# A nanobody against the RelE mRNA interferase

The nanobody covered a largely helical surface of RelE, an mRNA interferase from Pseudomonadota, where tyrosines and aliphatic side chains lay among charged residues. All structures and outcomes here came from computational prediction, not measurement, and real binding may differ.

Target sequence: MTIYSLDIPEVVRDELYALDYSVAERFVKKLRKILHNPHVPKNKLRGLPNCYKIKLRDDGIRGVYQVHDQEITVLLIAVCKRDKSAVYETAKDRL

Starting nanobody: QVQLVESGGGLVQPGRSLRLSCAASGYSGKPIWAAWYRQAPGKQRELVASILFGVIANYADSVKGRFTISRDNGKNTVYLQMNSLKPEDTAVYYCNVNGSSYWGQGTQVTVSS

In silico complex, binder last:
Amino acid sequence: MTIYSLDIPEVVRDELYALDYSVAERFVKKLRKILHNPHVPKNKLRGLPNCYKIKLRDDGIRGVYQVHDQEITVLLIAVCKRDKSAVYETAKDRL
Amino acid sequence: QVQLVESGGGLVQPGRSLRLSCAASGYSGKPIWAAWYRQAPGKQRELVASILFGVIANYADSVKGRFTISRDNGKNTVYLQMNSLKPEDTAVYYCNVNGSSYWGQGTQVTVSS
């Protein structure tokens, strides 16, 4: 069982920096667990290849990541708060 | 004022280890992302390792399995443990916090017989 690497483009790092520190830290801890098994069928997004949603329910944070199995890498595509359609549209624009 | 002070470099033989430290202060907000870069003479500065919140680390392929990035939660200090050093690792090593445009003077690492 291989742990996936996480790739976070600068634009997405900026989105994380905009969150409260403790909220962003909780989000990243959830990402770490996902890196052990990033294919989560119930979170798979239709219309975006190998993309999955991730959310921090109590904080209203949503994200989209893409799994690259050949590179054993998870690419974080977008993170935002409280606007589901915004994060999905942002992810489509970045893919 | 952002202030980054790198230390721990030196001259070592191939196969040896060094531990670099970066003391970071004066940045706006809290340090979410930290990284080590290196720059060899005549080359561009390249990312060596990064760590997000002390939780998720990434490494350049050339150092995977040999280098470990970590950070001290209480001291705003970022570390790079460099094992099995090779002549190709010779460079000035710089740390960065949150992608800041501010850079320290770096610390020289020289790996030579």
């Amino acid at each position: 069982m291989t742990i996936y690497s996480l790739d976070i483009p600068e634009v997405v790092r900026d989105e994380l920096y905009a969150l409260d520190y403790s909220v962003a830290e909780r989000f990243v801890k959830k990402l770490r667990k996902i890196l052990h098994n990033p294919h989560v069928p119930k979170n798979k997004l239709r219309g975006l290849p190998n993309c999955y949603k991730i959310k921090l329910r109590d904080d209203g944070i949503r994200g989209v990541y893409q799994v690259h199995d050949q590179e054993i890498t998870v690419l974080l595509i977008a993170v935002c708060k409280r606007d589901k359609s915004a994060v999905y549209e942002t992810a489509k624009d970045r893919l | 004022q952002v202030q980054l002070v790198e230390s721990g470099g030196g001259l070592v033989q191939p196969g040896r280890s060094l531990r670099l430290s970066c003391a970071a202060s004066g940045y706006s907000g809290k340090p979410i992302w930290a990284a080590w870069y290196r720059q060899a003479p005549g080359k561009q500065r390249e990312l060596v390792a990064s760590i997000l919140f002390g939780v998720i680390a990434n490494y350049a392929d050339s150092v995977k399995g040999r280098f470990t990035i970590s950070r001290d939660n209480g001291k705003n200090t970022v570390y790079l443990q460099m094992n099995s050093l090779k002549p190709e690792d010779t460079a000035v090593y710089y740390c960065n916090v949150n992608g800041s445009s501010y850079w320290g003077q770096g610390t020289q690492v020289t790996v030579s017989s």

Residues are numbered sequentially along each chain, not by an antibody scheme. Initially, the binder's CDR1 loop lay against target Arg13, Tyr17 and Tyr21, and CDR3 also reached Tyr17. CDR2 covered the nonpolar patch around target Val28. Each step edited the best design so far, called the reference, and was judged against it.

1. There was reason to expect that I32R/L52K/N58D made binding weaker. Binder Ile32 had rested on target Tyr17 and Tyr21, Leu52 had met target Ile8 and Val28, and Asn58 had hydrogen-bonded to the backbone of target Leu6. The variant could not be placed reliably. Charges probably suited these mostly nonpolar sites poorly, although no single edit could be blamed.

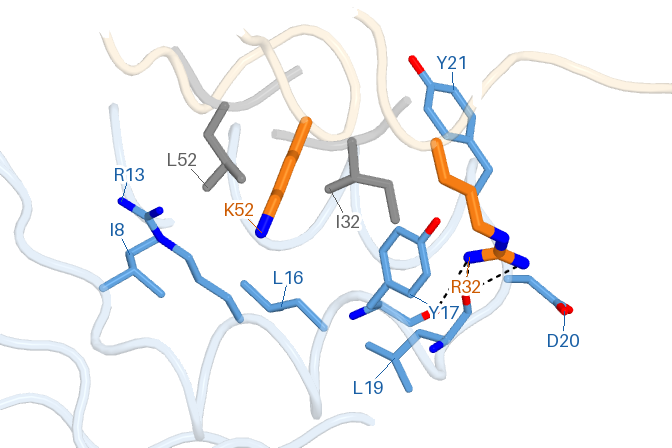
I32R and L52K, with old side chains gray and new ones orange, near target Ile8, Tyr17 and Tyr21 in blue. Dashes in these pictures mark polar contacts in a single prediction; the discussion ignores those that don't recur across predictions.

2. L52K alone presumably made the binder inferior to the reference. Leucine's contacts with target Ile8 and Val28 gave way to an uncertain binding position. Burying lysine's ammonium group among hydrocarbons is costly, which likely explained the loss.

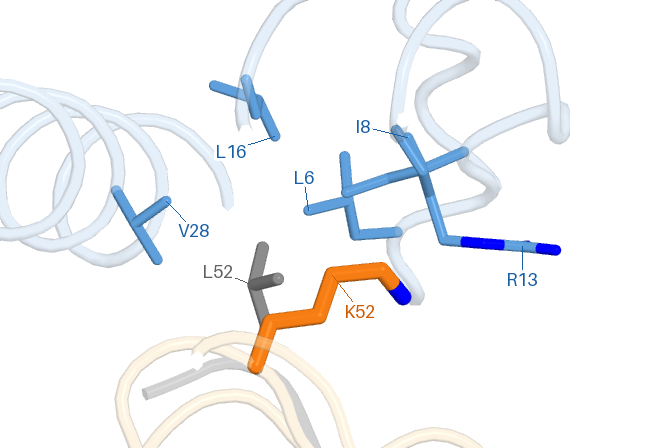
L52K laid onto the earlier design's pose, near target Ile8, Leu16 and Val28.

3. The K30R/W33G/G99Y variant was predicted to perform worse than the reference. Binder Lys30 had lain against target Tyr21 and Trp33 against target Arg13 and Tyr17, while Gly99 only grazed that last ring. No dependable complex emerged. Losing the indole or crowding CDR3 with a tyrosine could each have contributed.

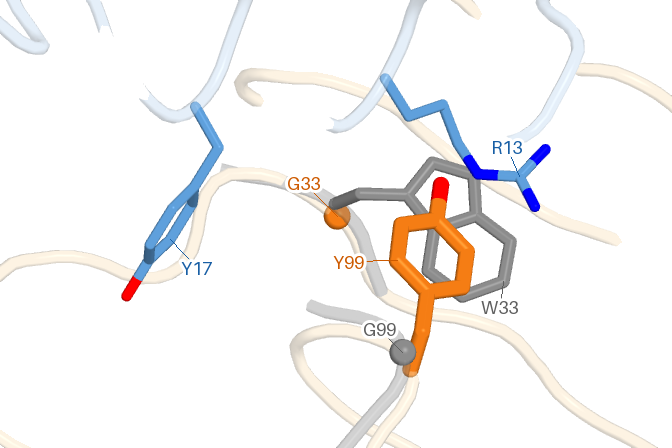
G99Y and W33G beside target Arg13 and Tyr17.

4. Introducing L52E/N98D decreased the predicted affinity. Carboxylates replaced binder Leu52, next to target Ile8 and Val28, and binder Asn98, next to target Tyr17. The variant's placement was unresolved, plausibly because such groups resist giving up their water.

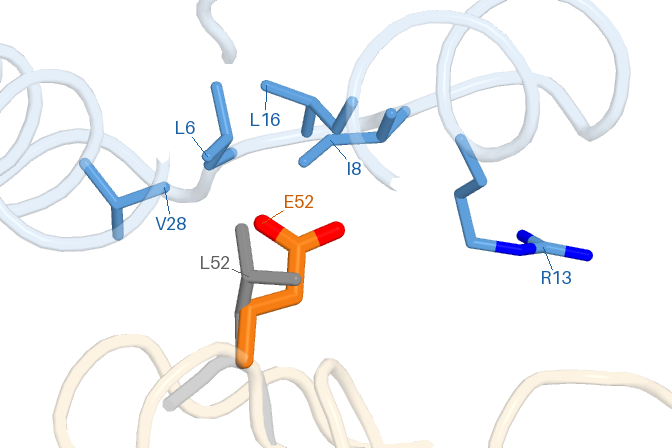
L52E overlaid on the earlier design's pose, with target Ile8, Leu16 and Val28.

5. Weaker binding was to be expected from W33Y/L52K/F53L. The edits shrank binder Trp33, which had met target Arg13 and Tyr17, and binder Phe53, which had met target Tyr21, Ala24, Glu25 and Val28. No trustworthy arrangement was found. Since L52K had been unfavorable alone, little could be inferred about its companions.

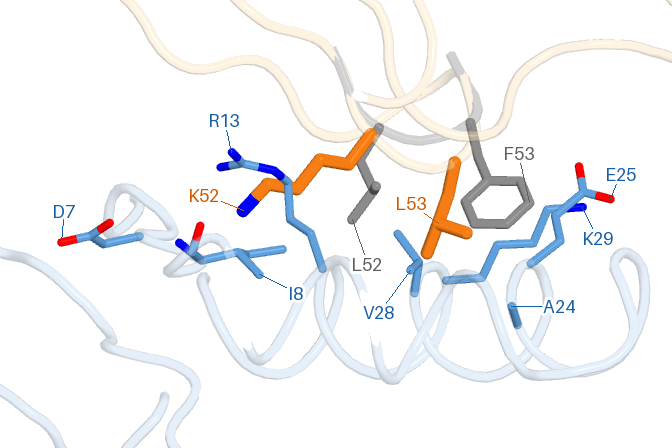
F53L and L52K laid onto the earlier design's pose, near target Ile8, Ala24, Glu25 and Val28.

6. F53Q/N58M presumably yielded a poorer binder than the reference. An amide replaced the ring lying along the target helix from Tyr21 to Val28, and methionine could not reproduce asparagine's hydrogen bond to the backbone of target Leu6. Either change might have mattered, but the new contacts were too uncertain to read.

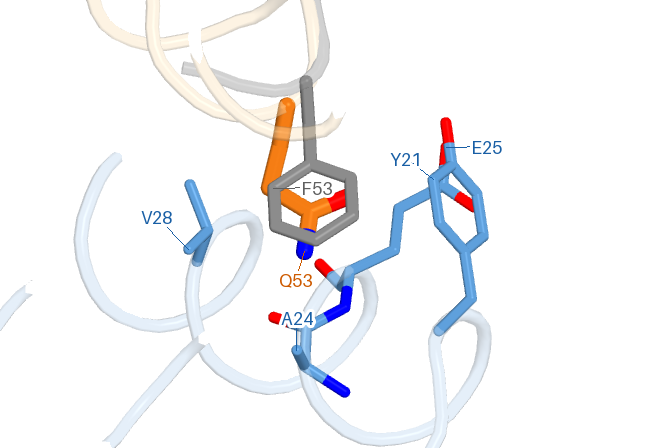
F53Q superimposed on the earlier design's pose, with target Tyr21, Ala24, Glu25 and Val28.

7. The G99S variant performed far better than the reference in the prediction. Where glycine had scarcely reached target Tyr17, binder Ser99 hydrogen-bonded to target Arg13 and Tyr17 and touched Glu10. The gain may have come from filling a small gap or restraining a flexible loop, and did not necessarily depend on the hydrogen bonds. This variant replaced the starting design as the reference.

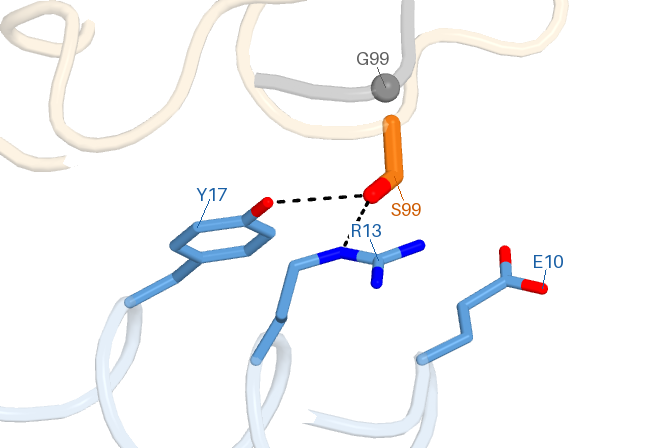
G99S among target Glu10, Arg13 and Tyr17.

8. Introducing L52D sharply decreased the computed affinity. In the reference, binder Leu52 nestled among target Ile8, Leu16 and Val28, whereas the aspartate variant had no well-defined position. With both charges now unfavorable as single edits, this site appeared to require nonpolar packing.

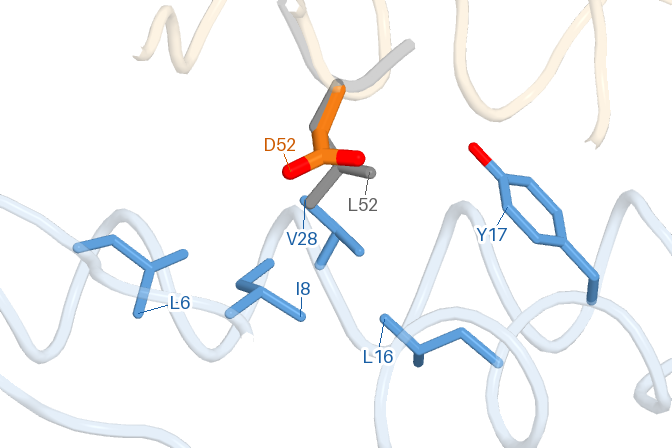
L52D facing target Ile8, Leu16 and Val28.

9. There was reason to expect much weaker binding from P31L/I32G/F53N. Binder Pro31 had only brushed target Tyr21, but Ile32 and Phe53 together had covered target Tyr17, Tyr21 and the helix through Val28. The complex became uncertain, perhaps because two neighboring hydrophobic supports disappeared at once.

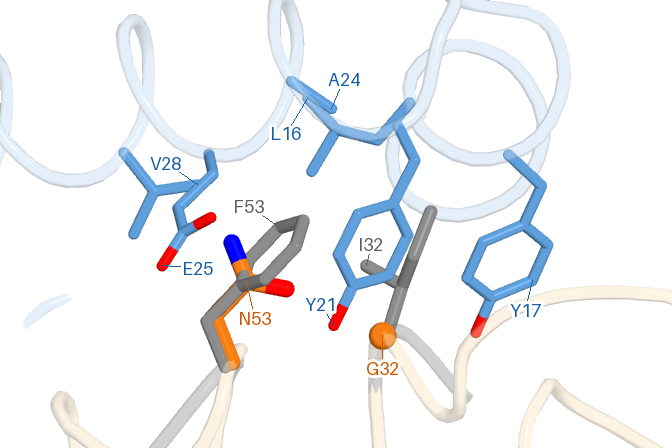
F53N and I32G laid onto the earlier design's pose, near target Tyr17, Tyr21 and Val28.

10. W33N/F53V/G54N presumably made the binder superior to the reference. Binder Asn33 kept tryptophan's contact with target Tyr17 but not Arg13, Val53 retained all of phenylalanine's partners, and Asn54 lightly touched target Tyr21, where glycine had made no stable contact. Binder Ile32 gained target Ala24, while Leu52 lost target Ile8 and Ile56 lost target Leu6 and Leu35. Smaller side chains may have let the loops settle differently on the helical face. All three edits were carried forward, their separate contributions unknown.

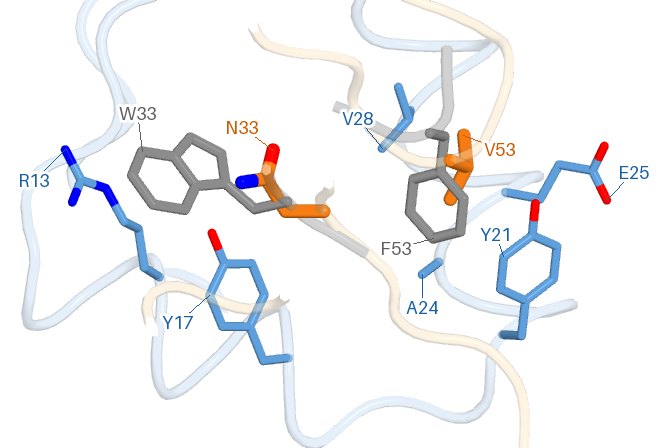
F53V and W33N with target Arg13, Tyr17, Tyr21, Ala24, Glu25 and Val28.

11. The G29K/A34M variant was predicted to outperform the reference. Binder Lys29 hydrogen-bonded to the backbone of target Ala18 and Leu19, whereas glycine had lacked a lasting partner. Binder Asn54 also gained a backbone hydrogen bond to target Tyr21. Lysine suits exposed carbonyls at a helix end, making it the more evident explanation. Binder position 34 stayed off the target before and after, but an indirect effect remained possible. Both edits entered the reference.

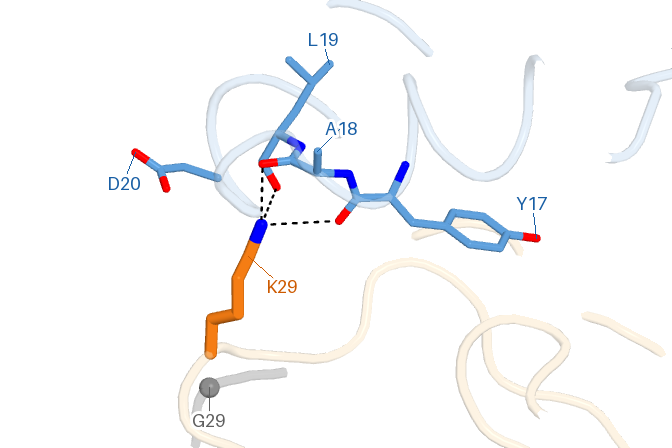
G29K beside target Tyr17, Ala18, Leu19 and Asp20.

12. Introducing L52I/N98G greatly decreased the modelled affinity. Binder Ile52 preserved leucine's contacts with target Leu16 and Val28, and Ile56 regained target Leu6. However, Gly98 lost asparagine's hold on target Tyr17, and the hydrogen bonds from binder Ser99 to target Tyr17 and binder Asn54 to target Tyr21 vanished. A loosened CDR3 was plausible, although isoleucine's different branching could also have contributed.

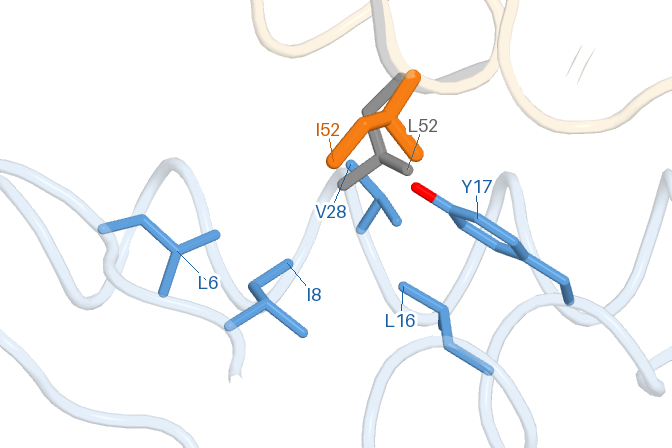
L52I near target Leu6, Leu16 and Val28.

13. N98K was expected to make binding weaker. Lysine lay against target Tyr17 as asparagine had, but binder Ser99 and Asn54 again lost their hydrogen bonds to the target tyrosines. This suggested that Asn98 helped maintain the surrounding geometry beyond its own contact.

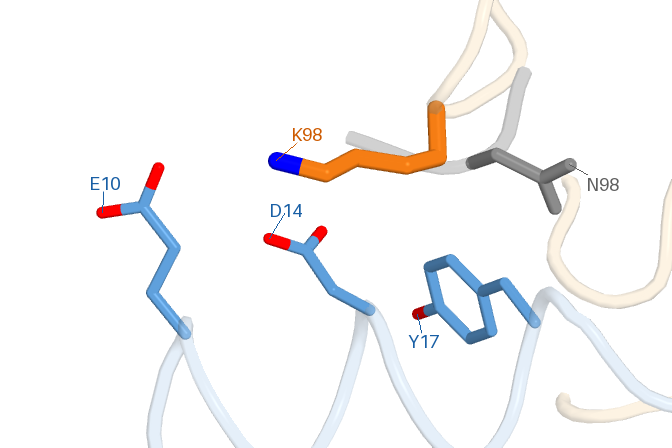
N98K with target Glu10, Asp14 and Tyr17.

14. K30L/S99A presumably left the binder on par with the reference. Binder Leu30 took over lysine's contact with target Tyr21, which binder Asn73 now also reached. Ala99 lost serine's hydrogen bond to target Tyr17 and only skimmed that residue and Arg13. Either the bond was dispensable or the other changes compensated. Neither edit was kept.

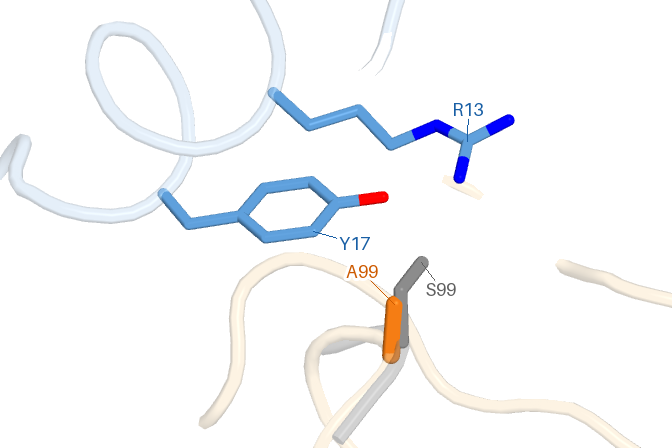
S99A next to target Arg13 and Tyr17.

15. The V53Y variant performed worse than the reference in the calculation. Tyrosine touched the same target residues as valine, but binder Ile32 lost target Tyr21, and binder Lys29 exchanged its hydrogen bonds to the target backbone for contact with target Tyr17. The larger ring may have displaced CDR1.

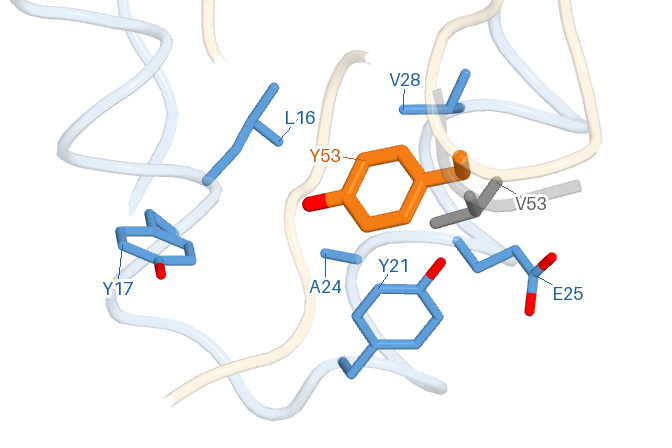
V53Y against target Tyr21, Ala24, Glu25 and Val28.

16. Introducing L52F/S99I lowered the predicted affinity by a large margin. Binder Phe52 kept target Leu16 and Val28 and added Tyr17. Ile99 traded serine's hydrogen bond to target Tyr17 for contact with target Arg13, and binder Ile56 parted from target Arg32. Excess bulk at either edited position could have disturbed the fit.

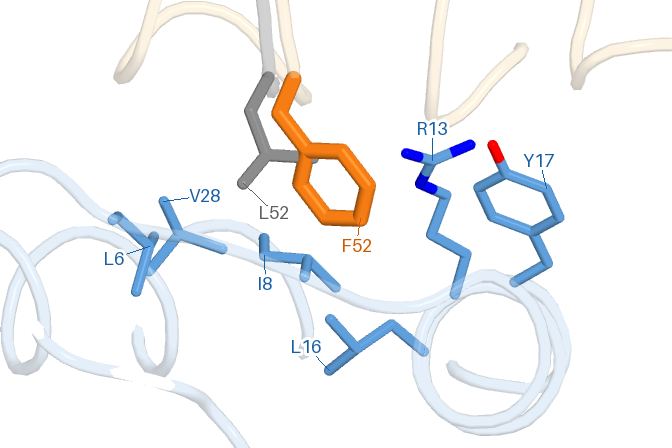
L52F among target Leu16, Tyr17 and Val28.

17. There was reason to expect that S99V made binding neither stronger nor weaker. Valine gave up the hydrogen bond to target Tyr17 and leaned on target Arg13 instead. Together with the alanine variant, this suggested that a small side chain at binder position 99 mattered more than a hydroxyl. The reference kept serine.

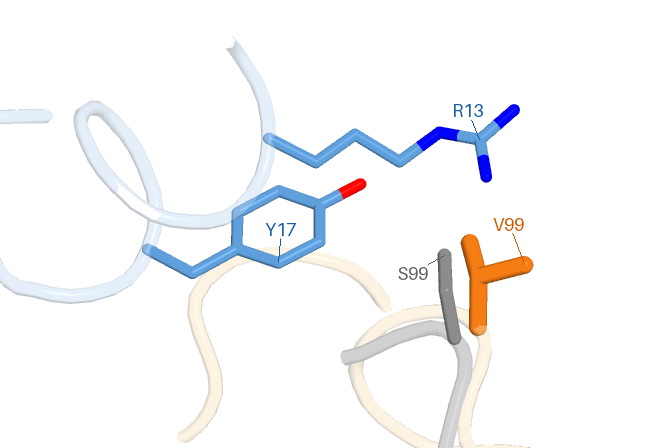
S99V beside target Arg13 and Tyr17.

18. I32Y/L52N/V53K presumably made the binder far inferior to the reference. Binder Ile32 had contacted target Tyr17, Tyr21 and Ala24, while Leu52 and Val53 had converged on target Val28. The variant could not be positioned with confidence. Adding bulk, polarity and charge together probably disrupted this aliphatic cluster.

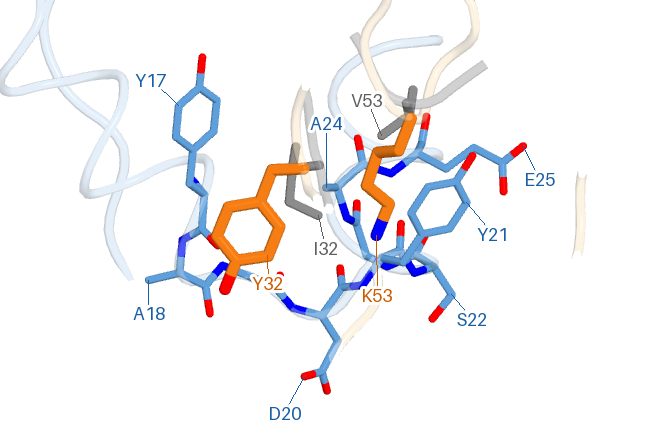
I32Y and V53K laid onto the earlier design's pose, near target Tyr17, Tyr21, Ala24 and Glu25.

The best design was the reference established in step 11, carrying G29K/W33N/A34M/F53V/G54N/G99S. It was predicted to bind far better than the starting nanobody, with a confidently modelled interface.

Final sequence: QVQLVESGGGLVQPGRSLRLSCAASGYSKKPINMAWYRQAPGKQRELVASILVNVIANYADSVKGRFTISRDNGKNTVYLQMNSLKPEDTAVYYCNVNSSSYWGQGTQVTVSS

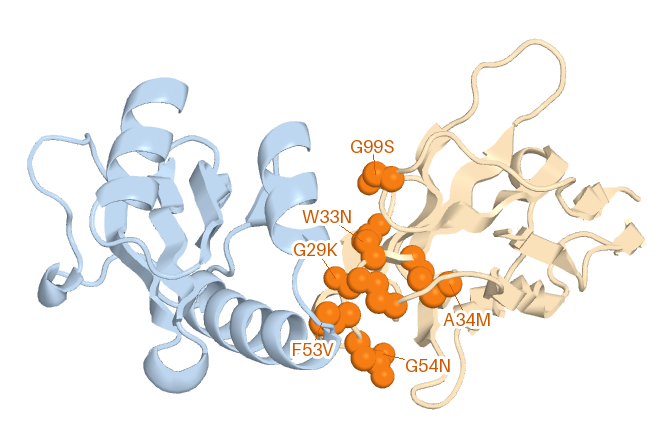
The final complex, with the target pale blue, the binder pale orange and side chains that differ from the start as orange spheres.

The predictions favored a compact aliphatic center: binder Ile32 against target Tyr17, Tyr21 and Ala24, Leu52 against target Leu16 and Val28, and Val53 along the target helix from Tyr21 to Val28. Binder Val55 and Ile56, never edited, extended this cover to target Arg32. Around the center, the favored design had binder Lys29 donating hydrogen bonds to the target backbone, Lys30 and Asn54 at target Tyr21, and Asn33 and Asn98 at target Tyr17. Binder position 99 did best with a small side chain, serine or valine, with alanine apparently tolerated too.

The predictions argued most directly against charge at binder position 52, tyrosine at 53, lysine at 98 and glycine at 99. Other replacements of binder Leu52, and all those of Ile32, fared poorly too, but only appeared alongside other edits. Overall, they favored moderately sized nonpolar side chains over the target's hydrophobic patch, fitted so that the surrounding loops kept their contacts with its two tyrosines and the backbone between them.